# Mutating a minibinder against 8-oxo-dGTP diphosphatase

The binder covered a highly charged face of 8-oxo-dGTP diphosphatase. At its centre lay a helix presenting arginines, acidic residues and a methionine. A basic loop flanked it on one side, and acidic strand residues and another loop on the other.

Target sequence: MQDPEKAHYVVATGIIVKDGKFLIAKRSEKEKRWPGRWTVPGGKLEKKDYVNRKTDTPGGQWYNVFEDLLRREVMEEVGIEIKNIKYLTSLSFLREDGIPTIVISLFADYDSGEITLNDELTEYCWVSLDEARDYDLIDGIYEELEMLDKHLKGEHIGEWKSGTKVKS

Starting binder, 86 residues: SPPEEELRRAIAAFIQLLREKNAGDADAQENLDNAQEALDRYNYDVAMNLLLLIAYKQEEDVRKKFRDLYPLFRKVRSAGLLRKPQ

Binder helix 2 met the target's N52, R53 and K54, helix 3 crossed its D68, R71 and R72, and helix 4 ran past its M75, E76 and E81. All structures and binding outcomes here were computed, not measured. Each variant was made from the best design so far, called the template, and compared with it.

## D27E+L53H+R67Q

In the starting binder, D27 formed a salt bridge with target K54, and L53 rested on target D68. Binder R67 paired with the target's E81, hydrogen-bonded to its S112 and lay against its M75 and G113. Introduced into the template, these mutations produced a predicted loss in binding.

Q67 kept a hydrogen bond to target E81 but lost the charge pairing and the reach to S112 and G113. E27 approached the like-charged target D56, while H53 touched target R53 and bonded to D68. Losing the arginine was a plausible cost, though it was not isolated.

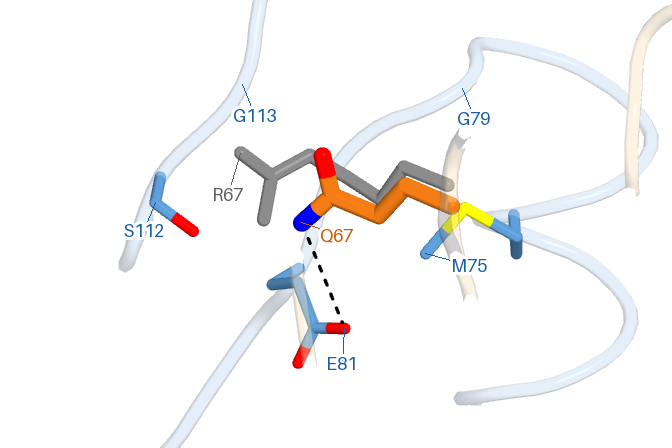
R67Q near target M75, E81, S112 and G113, with the old side chain gray, the new one orange and target residues blue. In every panel, a dashed line is a polar contact in that particular model; some don't hold up in repeat predictions, and the text doesn't count them.

## D27L+V46A

Binder D27 paired with target K54, and V46 sat against target K48 and N52. Versus the template, this variant was predicted to be the weaker binder.

L27 still touched the lysine but could not complement its charge, and A46 only grazed target N52. The salt bridge from binder R77 to target E76 also disappeared. Lost charge pairing and thinner packing may both have contributed.

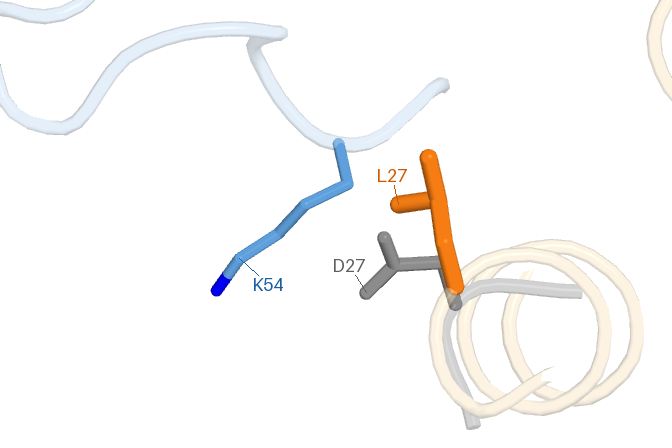
D27L beside target K54.

## F14M+L53F+Y56H

Binder F14, in helix 1, had no stable target contact, while L53 and Y56 in helix 3 lay against target D68 and R71, respectively. With these mutations present, the binder's hold was expected to tighten, and this variant became the template.

F53 spanned target R53 and D68, and H56 added a hydrogen bond to target R71. M14 remained out of contact. An aromatic ring offers a broad face to an arginine, which may explain part of the gain.

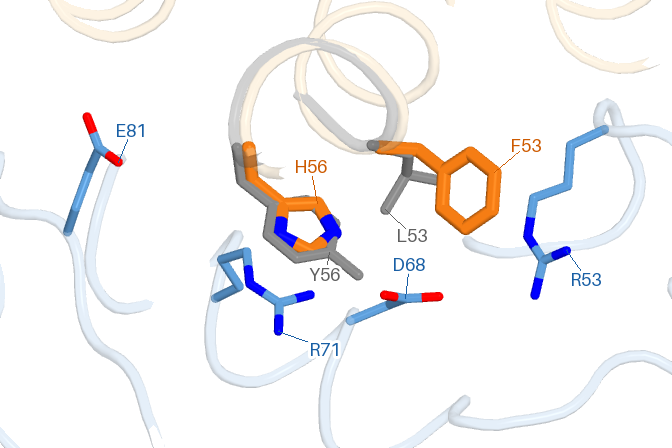
L53F and Y56H with target R53, D68, R71 and E81.

## V46L+E60K+Y70R

Binder V46 touched target N52, E60 sat near the like charges of target E81 and D111, and Y70 covered target M75 and E76. This form of the binder was predicted to grip far less tightly.

L46 kept its contact, and K60 found no stable partner. R70 touched target M75 and G79 and made backbone hydrogen bonds, but no longer lay against E76. Binder D45 also lost its salt bridge to target K48. The new bonds apparently could not offset such losses.

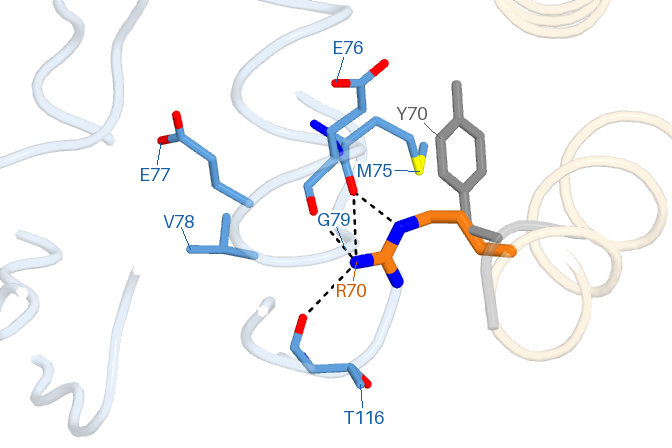
Y70R among target M75, E76, G79 and T116.

## F53L+Q58N

Binder F53 spanned target R53 and D68, whereas Q58 lay in a loop without a lasting contact. Placed in the template, the pair produced a computed loss in binding.

L53 reached only target D68, binder L50 lost touch with target N52, and N58 stayed out of contact. This reversal suggested that the phenylalanine had contributed to the earlier gain.

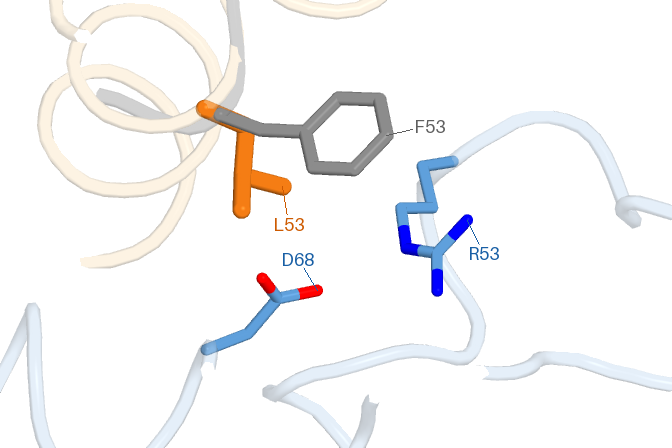
F53L beside target R53 and D68.

## N49W+R74L

Binder N49 rested on target R72. Binder R74 hydrogen-bonded to the target backbone at M75, E76 and T116 and touched N118. Against the template, this variant was modelled as about an equally good binder, and it was not carried forward.

L74 merely leaned on target E76, while W49 spread across target K48, D49 and R72. The larger ring may have compensated for the lost bonds, or those bonds may have mattered little.

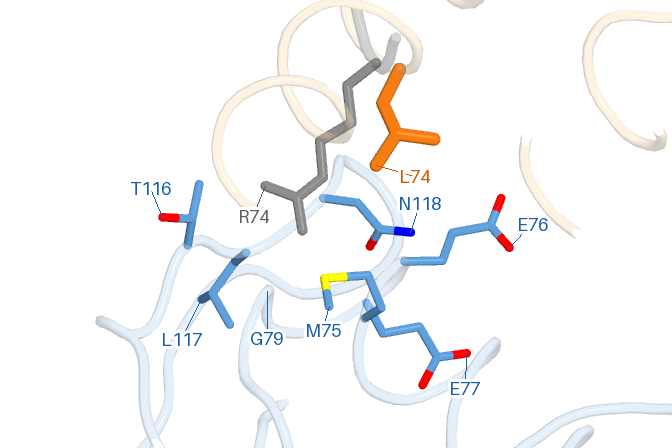
R74L near target M75, E76, T116 and N118.

## R74Y+R77V

Binder R74 linked the target's central helix to its T116 loop, and R77 formed a salt bridge with target E76. With both replaced, the hold was predicted to loosen.

Y74 engaged only target E76, V77 had no stable contact, and binder R67 stopped resting against target S112 and G113. Removing two positive charges beside an acidic patch was a likely cause.

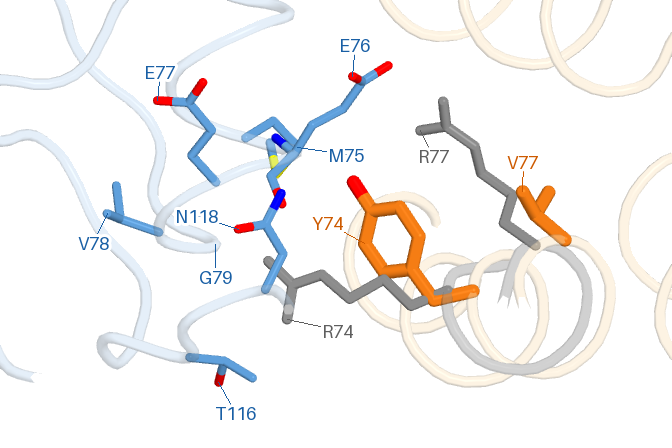
R74Y and R77V with target E76, T116 and N118.

## L52V+H56Q

Binder L52 lay against target R71 and R72, and H56 hydrogen-bonded to that same R71. In the prediction, this form gripped about as tightly, and the template was kept.

V52 touched only target R72, but Q56 preserved both the packing and the bond to target R71. A neutral polar side chain seemed able to stand in for histidine.

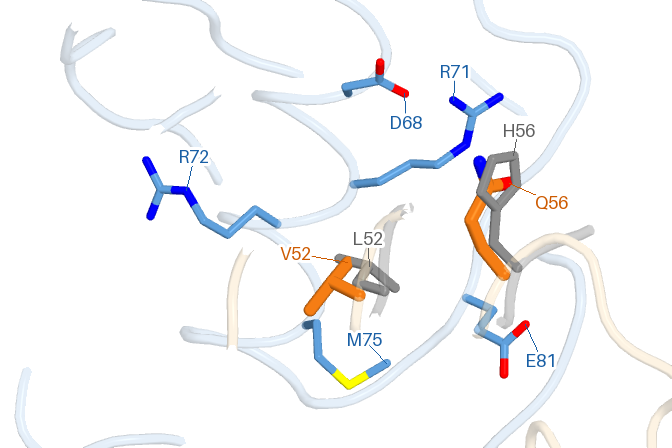
L52V and H56Q near target R71, R72 and M75.

## H56E+F73H

Binder H56 bonded to target R71, while F73 only brushed target E76. Introduced together, the mutations produced a large predicted loss in binding.

E56 gained a salt bridge with target R71 but also approached the negative D68. H73 had no stable contact, and binder R67 lost packing against target S112 and G113. Repulsion may have outweighed the new bridge, since a charge feels all its neighbours.

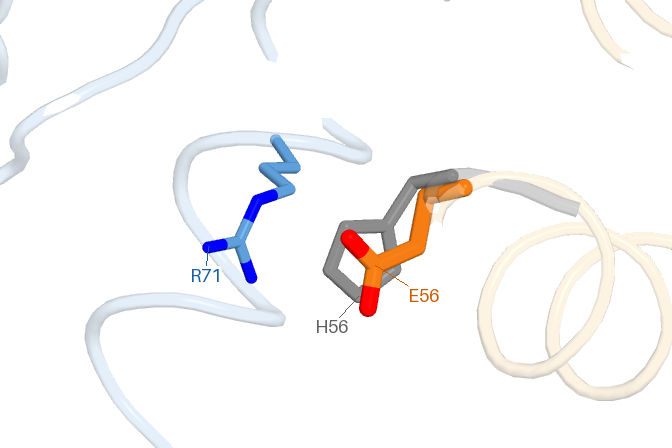
H56E beside target R71.

## E30D+L52F+R67Y

Binder E30 paired with target K54, L52 touched target R71 and R72, and R67 paired with target E81. Relative to the template, this variant was computed to be the weaker binder.

D30 kept its salt bridge, and F52 added contact with target M75. Y67 hydrogen-bonded to target E81 without balancing its charge, and binder H56 lost its bond to target R71. The extra packing apparently did not repay these polar losses.

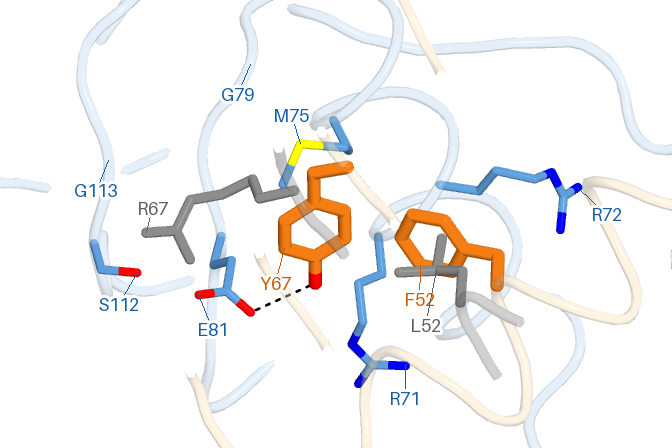
R67Y and L52F with target R71, R72, M75 and E81.

## N31S+Y70F+K84G

Binder N31 touched target R53 and bonded to the K54 backbone, Y70 covered target M75 and E76, and loop residue K84 had no lasting contact. Given these mutations, the hold was expected to loosen greatly.

S31 scarcely reached the target loop, and binder E30 lost its salt bridge to target K54. F70 packed as tyrosine had, and G84 remained free. Weaker anchoring of helix 2 was the most visible explanation, although the missing tyrosine hydroxyl could also have mattered.

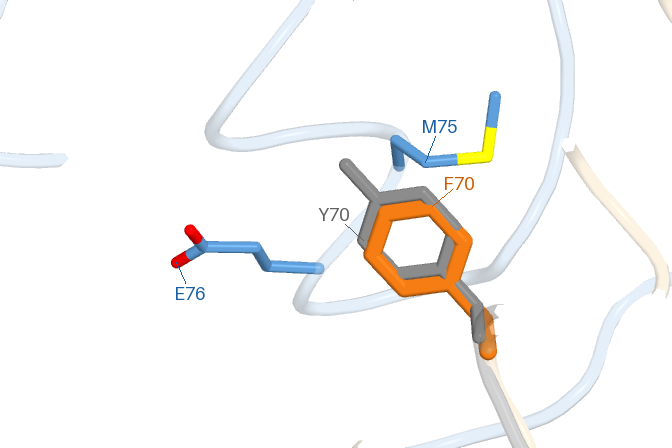
Y70F against target M75 and E76.

## F53H+H56R

Binder F53 covered target R53 and D68, and H56 bonded to target R71. This form was modelled as gripping about as tightly, so the template stayed.

H53 kept a ring against target R53. R56 still lay along target R71, despite their like charges and the lost bond. Elsewhere, binder D27 paired with target K54 and F73 settled against target E76, possibly offsetting the repulsion.

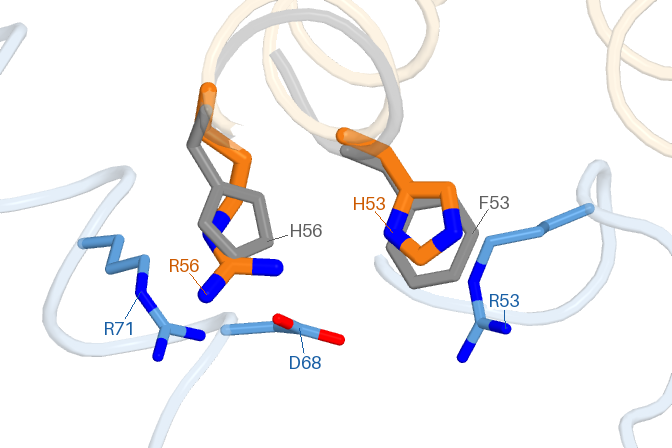
F53H and H56R with target R53, D68 and R71.

## N31S+R67Q+R74M

Binder N31 bonded to the backbone of target K54, R67 paired with target E81, and R74 bonded to target M75, E76 and T116. In the template, these mutations produced a large computed loss in binding.

S31 and M74 made none of the former hydrogen bonds. Q67 bonded to target E81 and S112 but offered no salt bridge. Weakening three separate attachments probably added up.

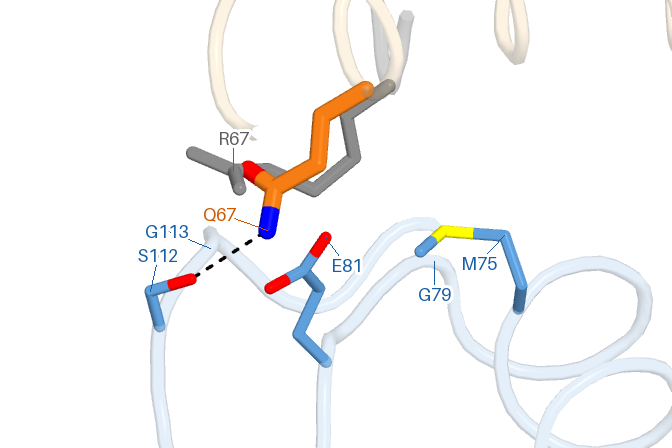
R67Q near target M75, E81 and S112.

## D27Q+R67Y

Binder D27 touched target K54, while R67 engaged target M75, E81, S112 and G113. Versus the template, this variant was predicted to be much the weaker binder.

Q27 added a backbone bond to target T55. Y67 only rested on target M75 and E81, and binder R63 lost its salt bridge to target D111. The acidic patch was probably left short of positive partners.

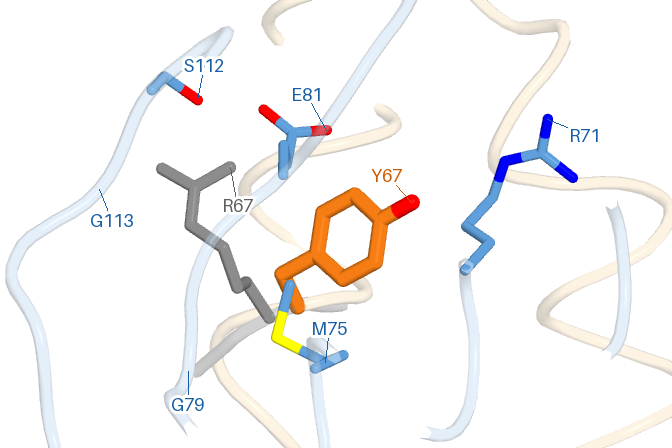
R67Y among target M75, E81, S112 and G113.

## E37K+P71R

Neither binder E37 in helix 2 nor P71 in helix 4 had a stable target contact. With both mutations present, the hold was predicted to tighten, and this variant became the template.

K37 stayed out of contact, and the binder's new R71 only grazed target T116. Nearby, binder Y70 gained a hydrogen bond to target E76, and L52 reached target M75. The new side chains' own contacts did not explain the gain. Removing a helical proline or adding positive charge may have helped.

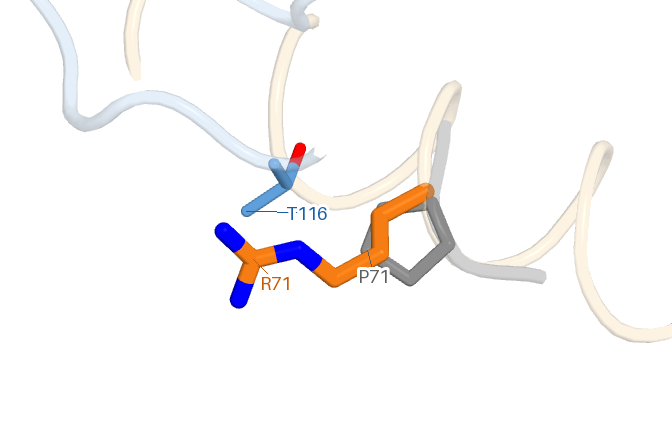
P71R near target T116.

## D27Q+R67Y+R74Y

Binder D27 paired with target K54, R67 paired with target E81, and R74 bonded to target E76 and T116. This form was expected to grip far less tightly than the new template.

Q27 bonded to the target backbone at T55, and Y67 did so at G79 and E114, while Y74 only touched target N118. Both salt bridges were gone, and neutral hydrogen bonds seemed a poor substitute.

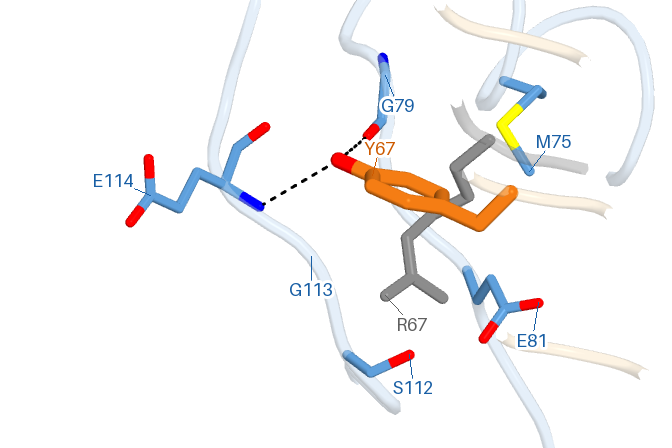
R67Y with target M75, G79, E81, G113 and E114.

## The resulting design

The best design carried F14M+E37K+L53F+Y56H+P71R. Its interface was confidently modelled, and it was predicted to bind far better than the start.

Final sequence: SPPEEELRRAIAAMIQLLREKNAGDADAQENLDNAQKALDRYNYDVAMNLLLFIAHKQEEDVRKKFRDLYRLFRKVRSAGLLRKPQ

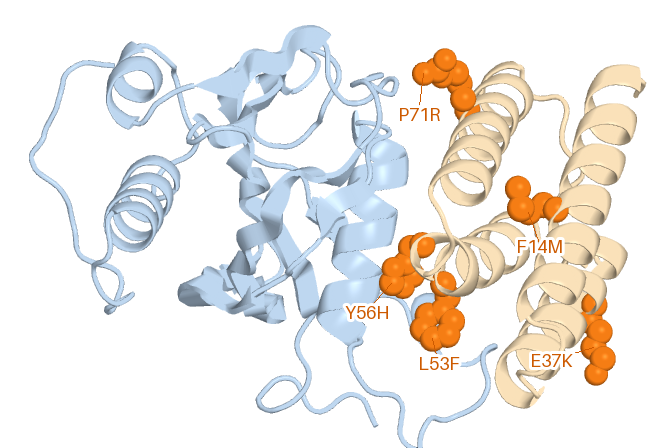
The whole final complex, with the target pale blue, the binder pale orange and side chains that differ from the start as orange spheres.

## What this target wants from a binder

The predictions favored a positively charged helix 4, with binder R63 and R67 facing target E81 and D111, and R74 and R77 around target E76. Every variant replacing R67 fared worse, though always alongside other mutations, and losing R74 was tolerated only in N49W+R74L. They also favored keeping Y70 over target M75 and E76, and including E37K+P71R as a pair.

On helix 3, they favored a ring at binder position 53 that reached target R53, and a polar residue at 56 against target R71, where histidine, glutamine and arginine all appeared acceptable. On helix 2, they favored N31 for the target loop's backbone and acidic D27 and E30 beside target K54.

The changes to avoid, judging from combined mutations, were neutral residues at binder position 67, glutamate at 56, serine at 31 and replacement of Y70.